# Antibody Fv designs against a carrier domain-containing protein from Eubacteriales

Target sequence: MDEILKILEKIKPGVDFSKENNLIEDHILDSFEMIQLVSEISDIYQIDITPVDITPDNFRSATSIYAFILDHQPARI

Starting Fv, with each chain numbered sequentially: VH: QVQLVQSGAEVKKPGASVKVSCKAFGYTFTSYDMHWVRQAPGQGLEWVGWIDPYTGKTNYAQKFQGRVTMTRDTSISTAYMELSRLRSDDTAVYYCARAGLIFPEEDIWGQGTMVTVSS VL: DIQMTQSPSSVSASVGDRVTIACRASESVRFYLNWYQQRPGKAPQLLIYAASILQSGVPSRFSGSGSGTDFTLTINSLQPEDFATYYCQQVYSSSPTFGGGTKLEIK

Computed backbone of the complex, before any changes:
Amino acid sequence: MDEILKILEKIKPGVDFSKENNLIEDHILDSFEMIQLVSEISDIYQIDITPVDITPDNFRSATSIYAFILDHQPARI
Amino acid sequence: QVQLVQSGAEVKKPGASVKVSCKAFGYTFTSYDMHWVRQAPGQGLEWVGWIDPYTGKTNYAQKFQGRVTMTRDTSISTAYMELSRLRSDDTAVYYCARAGLIFPEEDIWGQGTMVTVSS
Amino acid sequence: DIQMTQSPSSVSASVGDRVTIACRASESVRFYLNWYQQRPGKAPQLLIYAASILQSGVPSRFSGSGSGTDFTLTINSLQPEDFATYYCQQVYSSSPTFGGGTKLEIK
Repeated sequence: MDEILKILEKIKPGVDFSKENNLIEDHILDSFEMIQLVSEISDIYQIDITPVDITPDNFRSATSIYAFILDHQPARI
Repeated sequence: QVQLVQSGAEVKKPGASVKVSCKAFGYTFTSYDMHWVRQAPGQGLEWVGWIDPYTGKTNYAQKFQGRVTMTRDTSISTAYMELSRLRSDDTAVYYCARAGLIFPEEDIWGQGTMVTVSS
Repeated sequence: DIQMTQSPSSVSASVGDRVTIACRASESVRFYLNWYQQRPGKAPQLLIYAASILQSGVPSRFSGSGSGTDFTLTINSLQPEDFATYYCQQVYSSSPTFGGGTKLEIK
């Protein structure tokens, strides 16, 4: 959870992402910041993110991103 | 019906400025991004820049930094692109195109505005 | 900027042929690649987004494949209305770029 907040802060400094629940609908992240976020998550957590995964439900908040990561991480090795 | 309607053709001299408008119909203007793309006669497509109509945030291709300004008026659902210090190689058709917030695909395009720069 | 290279620059083919158009990125764009069709005198129209997803209303004879740096647009059973120029576009970076285009001419 703290690592996700650090990724978000790196992408867009000055936002308290622990309190934001509508990252997309309130335009807190723009489309290119979203692409950067997806790229960072894919690389750090080794997740194969596909176009159908990139939805408001999965990316609306730090909490929803964390839940998405847990559901899509490969089996632990 | 979702539609983008652009202002009419312009003829300008080198050194002048041009401001092209793009009025949105049939959708919530602030729920999509607006991109600007140009095409010189007989040439390919070239991305100029982008505006988020909700926030007013912009990003421009490096080639146009310092010469292009993108704005909008949400009260009339209209986006604008102004290009200054025109030169003959700015002669092109300029398109506005709407794009999604999550995935930037230009799904609806305006009809294009021909801008001719000649002495 | 990420350079997008299309090949061939033009292709001549007959109705009913299978045509493929290639697009290569100078660095990985993952699946962030769109394909557009532009008929003479018209604005471009979106065909495919996210490398392989057909836009609503696009005939199933069009398909896209690839990821990373190498992408392909395929037209199965070419029709007279497919006579157009095709552009790829990466949207991975904050400065999207188009390929140079491929003009499809009917023999």

All structures and outcomes here were predicted by a model rather than measured, and real binding may differ.

## Heavy CDR-H3

The first design changed heavy L101I in CDR-H3, a large predicted loss against the starting Fv, which served as the reference. Leucine had rested against target H27, whereas isoleucine lay against target S31. Heavy I102 also exchanged target P56 for M34. Isoleucine branches closer to the backbone than leucine, which may have altered how the loop sat despite their equal size.

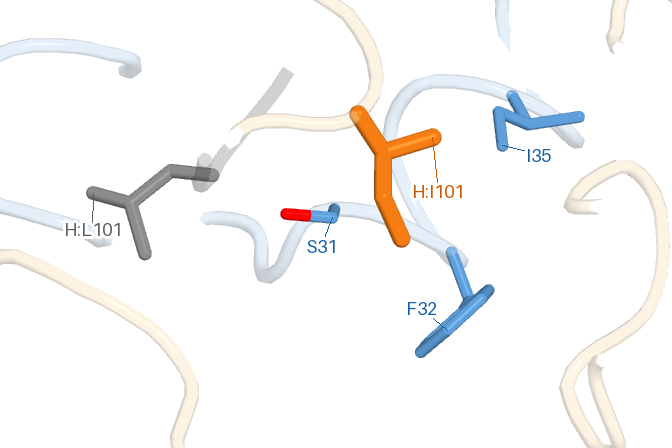
Heavy L101I near target S31, F32 and I35, with the old binder overlaid on the new pose, the old side chain gray, the new one orange and target residues blue. Here and below, any dashes link polar atoms that lie close in one sampled model; only those that persist from model to model count as bonds in the text.

Heavy I102L and F103L, made together in the same loop, were predicted to be very harmful. Heavy I102 had reached target I24, I54, T55 and P56; in the shifted pose, its replacement met M34, I35 and I54. Heavy position 103 had no stable contact with either side chain. Heavy L101 left target H27 and heavy P104 left target I35, suggesting a wider disturbance of the loop that could not be assigned to either change alone.

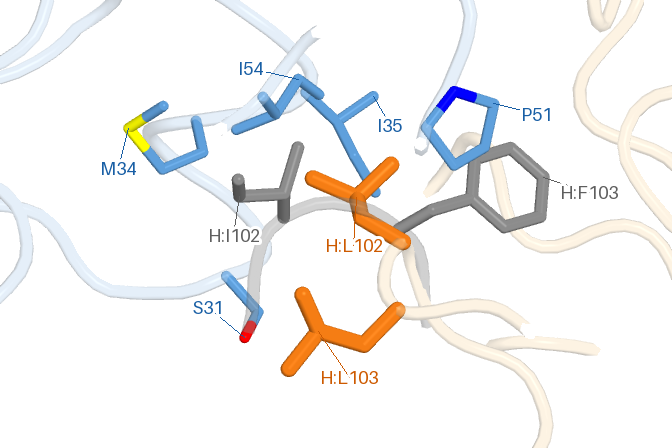
Heavy I102L and F103L near target M34, I35, P51 and I54, with the old binder overlaid on the new pose.

## The light loops and neighbouring CDR-H3

Light I53Y, in CDR-L2, was predicted to be harmless but brought no advantage and was not kept. Tyrosine lay against target P51 as isoleucine had, consistent with a proline ring accepting either an aromatic or an aliphatic partner. Some heavy-chain contacts rearranged without a net effect.

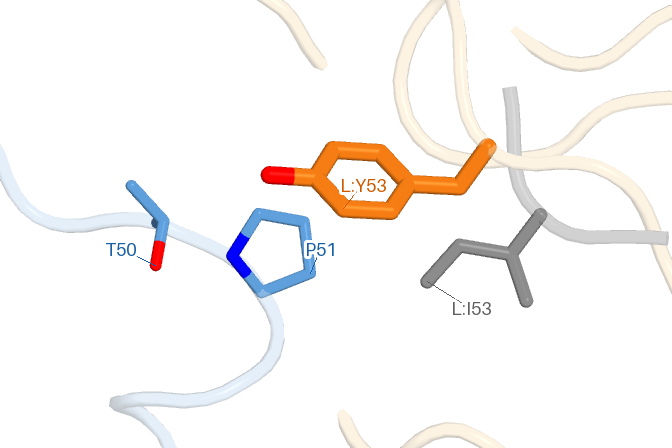
Light I53Y beside target T50 and P51.

Pairing heavy I102S in CDR-H3 with light F31I in CDR-L1 gave a large predicted loss. Serine only grazed target I54, leaving most of the isoleucine's largely nonpolar patch uncovered. Light F31 had covered target T50, P51 and I54, but its replacement met D48 instead. The pose moved, and heavy T30 and D52 lost their hydrogen bonds to target H27. Reduced hydrophobic coverage was a plausible cause, though the share of each change was unknown.

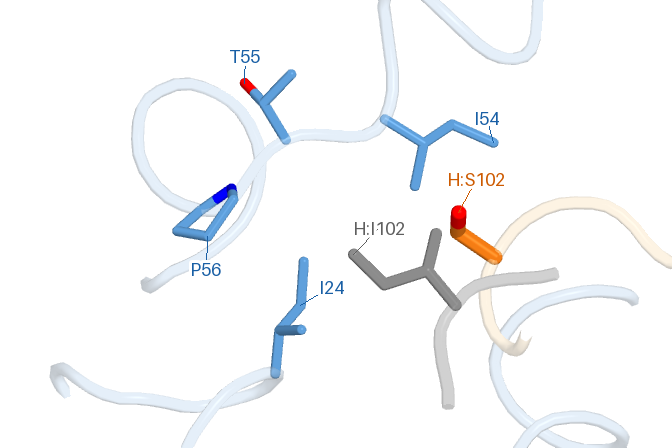
Heavy I102S among target I24, I54, T55 and P56.

Light A50G in CDR-L2 and light S94R in CDR-L3 were together predicted to be harmful. Without the alanine methyl group, light position 50 scarcely reached target P51. Arginine retained the serine's contact with target F32 and added a salt bridge to target D30. Meanwhile, heavy I102 lost target I24 and P56, and heavy P104 lost target I35. The new charge pair apparently did not make up for the lost packing.

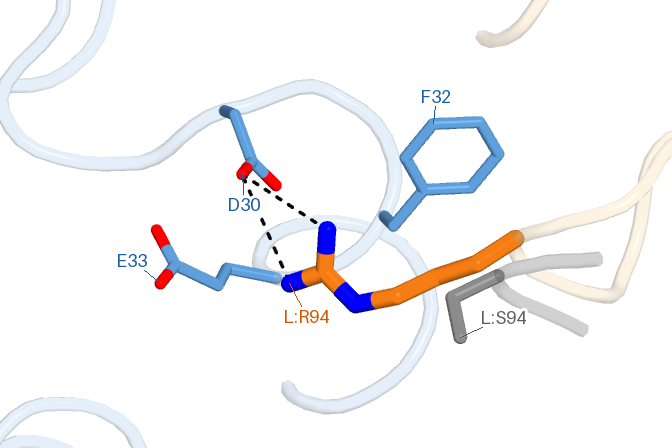
Light S94R near target D30, F32 and E33.

## Heavy CDR-H3 and CDR-H2

A predicted loss followed heavy G100Y in CDR-H3. Like glycine, tyrosine only brushed target S31, so its ring added little to the interface. The pose shifted, separating heavy L101 from target H27 and heavy I102 from target I24 and P56. The loop may have depended on glycine's small size or backbone freedom to place these neighbours.

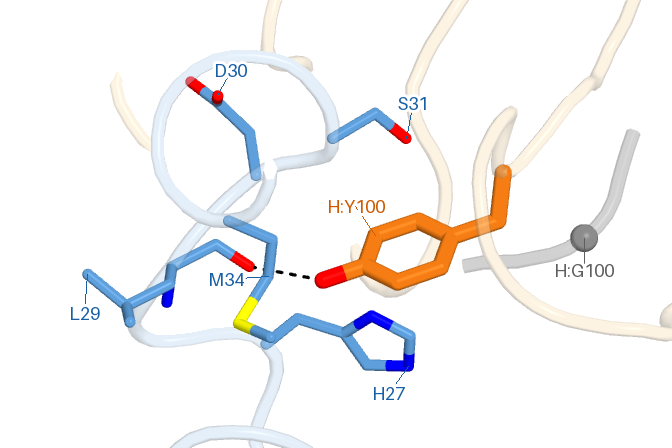
Heavy G100Y near target H27, D30, S31 and M34.

In CDR-H2, heavy D52Y was predicted to be very harmful. Aspartate had sat against target H27 and formed a hydrogen bond with it, a role suited to a short carboxylate. With tyrosine, the complex could not be modelled reliably, so there were no new contacts to interpret. Crowding by the ring and loss of the hydrogen bond were both possible explanations.

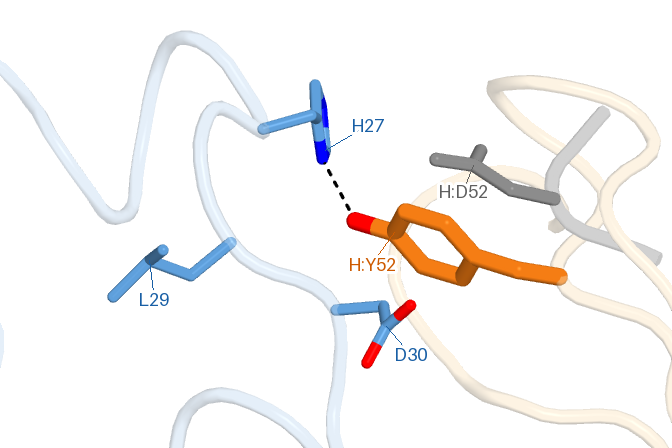
Heavy D52Y near target H27, L29 and D30.

Heavy F103L and E106M, both in CDR-H3, produced a large predicted gain, and this design became the reference. Phenylalanine had made no lasting contact, while leucine settled against the nonpolar target residues I35 and I54. Heavy Y54 also reached target D26. Heavy position 106 had no stable partner before or after, but removing a negative charge could have suited this acidic target or reshaped the loop. This comparison alone did not separate the two changes.

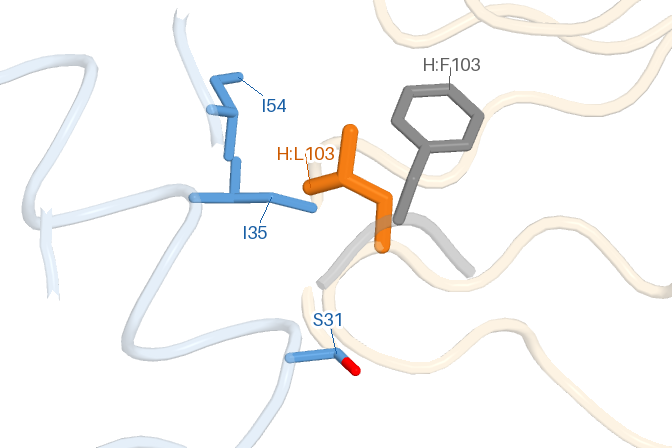
Heavy F103L near target S31, I35 and I54.

## Around target H27, D30 and F32

Against the new reference, heavy Y54T in CDR-H2 was a predicted loss. The tyrosine ring had lain across target D26 and H27, which threonine could hardly reach. Target H27 gained a hydrogen bond from heavy D33 but lost the one from heavy D52. The shorter side chain probably left this part of the target less well covered.

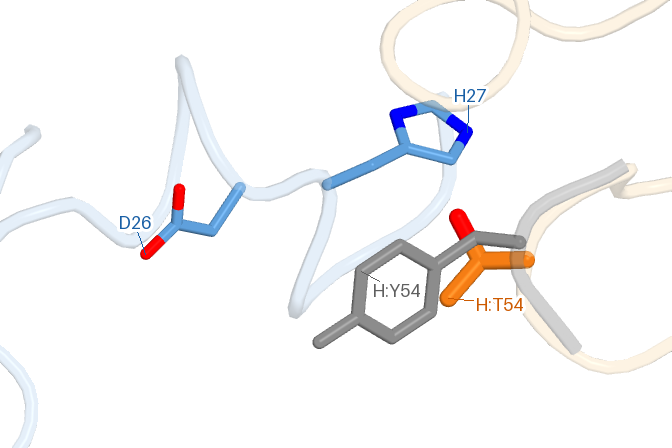
Heavy Y54T beside target D26 and H27, with the old binder overlaid on the new pose.

Light S94T in CDR-L3 was predicted to be harmful. Both side chains touched target F32, but elsewhere heavy Y54 came away from target D26 and H27, and heavy D33 drew near the similarly charged target D30. The extra methyl group may have nudged the Fv into a poorer fit, despite new hydrogen bonds to target H27.

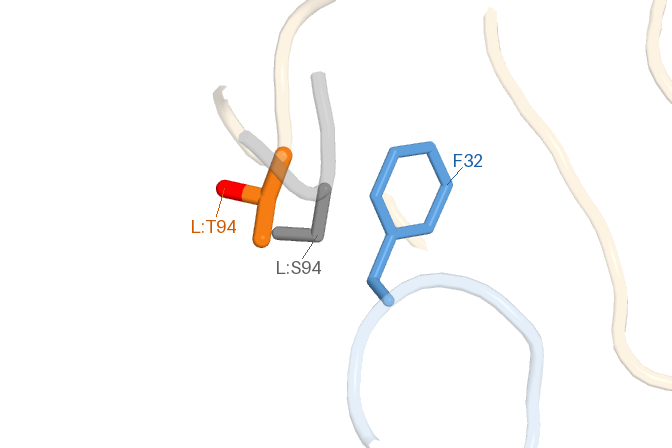
Light S94T beside target F32.

The change heavy D33G, in CDR-H1, brought a large predicted loss. Aspartate had only skimmed target S31 in the reference; glycine had no stable contact, and heavy H35 lost its contact with target F32. These small differences did not explain the size of the effect. The aspartate may have helped hold the surrounding loops in shape.

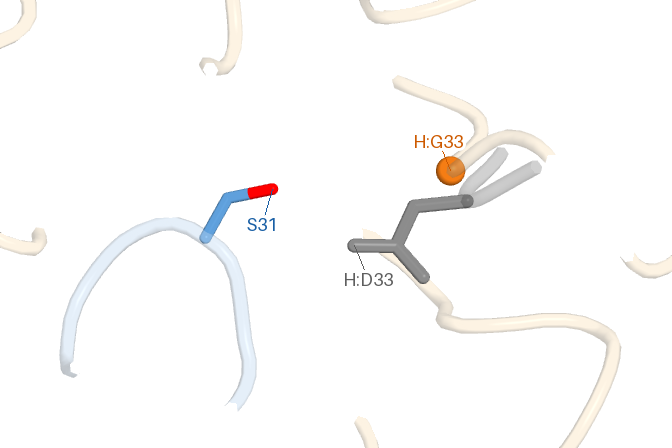
Heavy D33G beside target S31.

Back in CDR-L3, light S94Q gave a predicted loss. Glutamine touched target F32 just as serine had, so the contacts offered no explanation. Taken with the threonine design, the result suggested that there was little room for anything larger than serine.

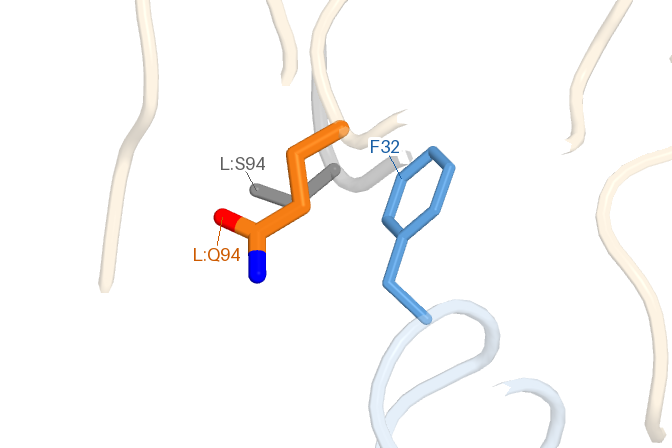
Light S94Q beside target F32.

Heavy K57Y in CDR-H2 was predicted to be neutral, and the reference kept its lysine. That lysine formed salt bridges with target D30 and E33 but also sat near the positive target K12. Tyrosine gave up both attraction and repulsion and made only glancing contact with target D30. These effects may have balanced, helped by new contacts such as a backbone hydrogen bond from heavy L101 to target S31.

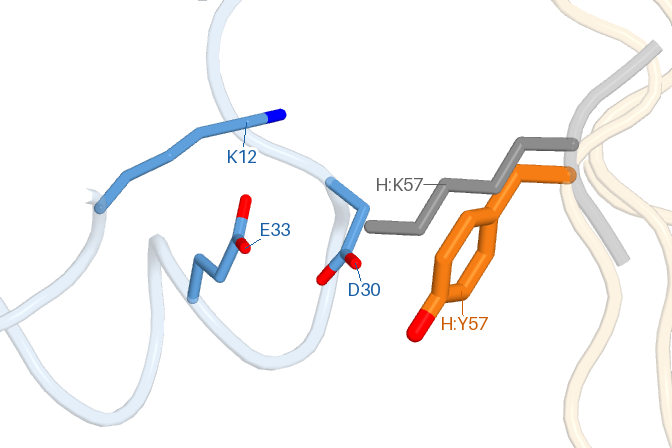
Heavy K57Y near target K12, D30 and E33.

In the same loop, heavy Y54S was predicted to be harmful. Serine lost the ring's contact with target D26 and only just reached H27, while heavy D52 also let go of that histidine. New hydrogen bonds from heavy S31 and D33 apparently did not compensate. As with threonine, a small hydroxyl side chain seemed a poor substitute for a broad ring.

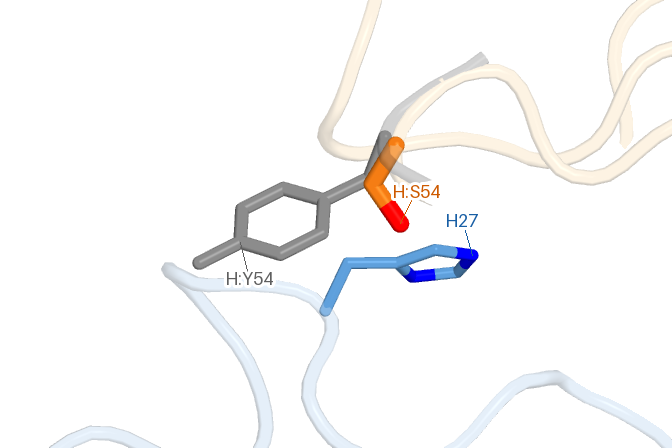
Heavy Y54S beside target H27, with the old binder overlaid on the new pose.

## Around target I35, P51 and I54

Light I53V in CDR-L2 made no appreciable predicted difference and was not carried forward. Valine preserved the contact with target P51. With isoleucine, tyrosine and valine all tolerated, the exact size of this side chain appeared to matter little.

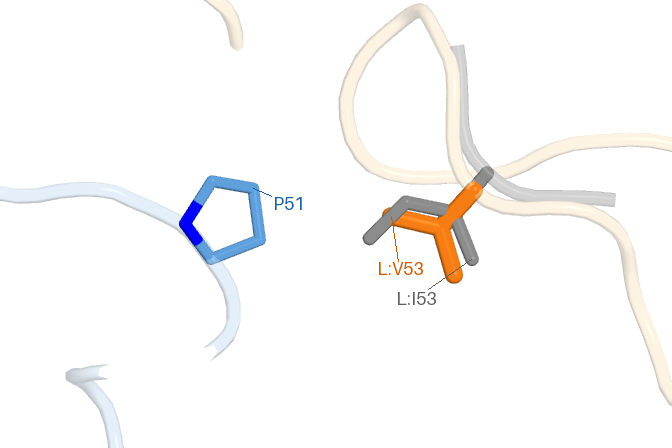
Light I53V beside target P51.

A large loss was predicted for light Y32Q in CDR-L1. Glutamine still touched target I35, so the contact partners alone did not account for it. A flexible polar amide probably covered that hydrophobic helix residue less well than the flat tyrosine ring.

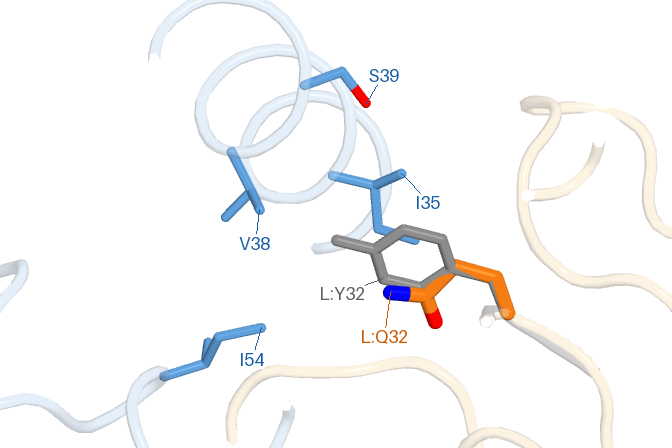
Light Y32Q near target I35, V38, S39 and I54.

Heavy I102L in CDR-H3, now made alongside heavy L103 and M106, was predicted to be helpful and joined the reference. Leucine kept the contacts with target I24, I54, T55 and P56 and added M34, although a backbone hydrogen bond to target S31 disappeared. Fuller coverage of the nonpolar patch probably outweighed that cost.

This design differed from the earlier, very unfavorable heavy I102L and F103L design only by heavy E106M. That change therefore mattered greatly when both leucines were present, presumably indirectly, since methionine made no stable target contact.

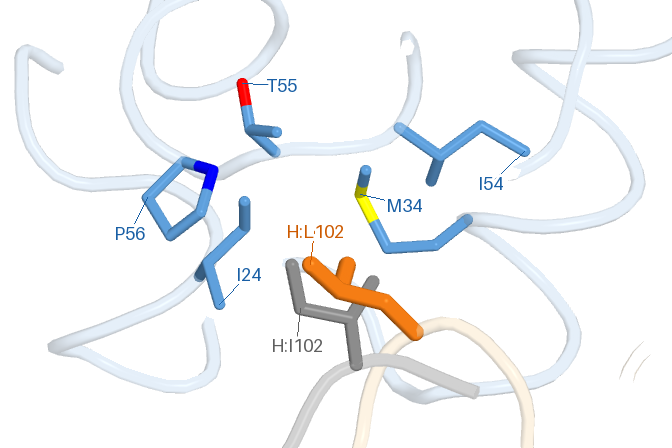
Heavy I102L among target I24, M34, I54, T55 and P56.

## Heavy CDR-H1

Heavy S31R was predicted to be very harmful. Serine had no stable partner, whereas arginine formed a salt bridge with target D26, a hydrogen bond to the backbone of target E25 and a backbone hydrogen bond to target H27. Light R30 lost its packing against target S39, but the contacts mostly looked favorable and did not explain the result. The cost of ordering and desolvating a long charged side chain may have contributed.

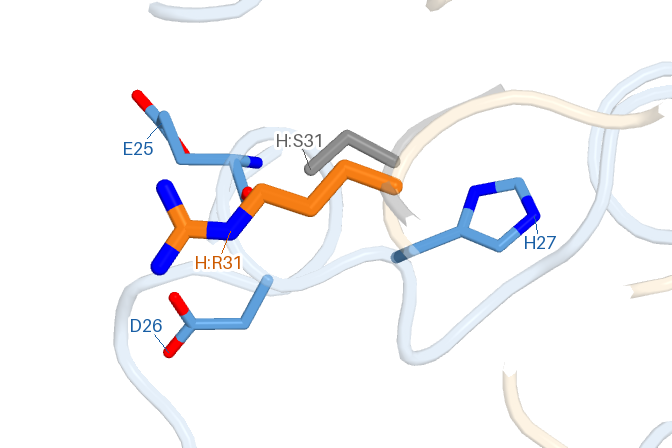
Heavy S31R near target E25, D26 and H27, with the old binder overlaid on the new pose.

## The whole interface

The best design carried heavy I102L, F103L and E106M. It was a large predicted gain over the start, and its interface was modelled with confidence.

Final Fv: VH: QVQLVQSGAEVKKPGASVKVSCKAFGYTFTSYDMHWVRQAPGQGLEWVGWIDPYTGKTNYAQKFQGRVTMTRDTSISTAYMELSRLRSDDTAVYYCARAGLLLPEMDIWGQGTMVTVSS VL: DIQMTQSPSSVSASVGDRVTIACRASESVRFYLNWYQQRPGKAPQLLIYAASILQSGVPSRFSGSGSGTDFTLTINSLQPEDFATYYCQQVYSSSPTFGGGTKLEIK

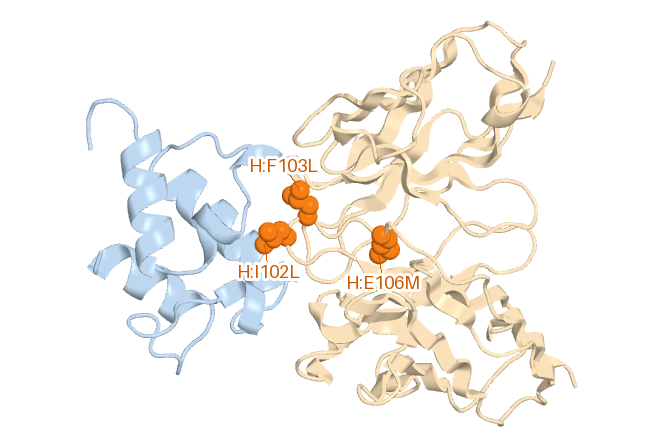
The final complex, with the target pale blue, the binder pale orange and the side chains that differ from the start as orange spheres.

The predictions favored hydrophobic coverage of target I24, M34 and I54 through P56 by leucine at heavy 102, in a loop that retained heavy G100 and L101. With leucines at heavy 102 and 103, methionine was strongly preferred to glutamate at heavy 106. Heavy L103 was never tested alone and had no stable contact in the final model.

On the light chain, the preferred design kept aromatic rings: Y32 and Y92 against target I35, and F31 over target T50, P51 and I54. Around target H27, the predictions favored aspartate at heavy 52 and tyrosine at heavy 54, along with heavy D33 near target S31. Target F32 lay against heavy W50, light P96 and light S94, where the small serine did best. Light 53 and heavy 57 tolerated the substitutions tried.

The predictions argued against replacing the rings at heavy 54 or light 32 with smaller polar groups, removing the side chain at heavy 33, and adding bulk at heavy 52, heavy 100 or light 94. They also favored nonpolar fit over extra charge pairs: both designs that added an arginine formed a salt bridge with this acidic target, and both were predicted losses.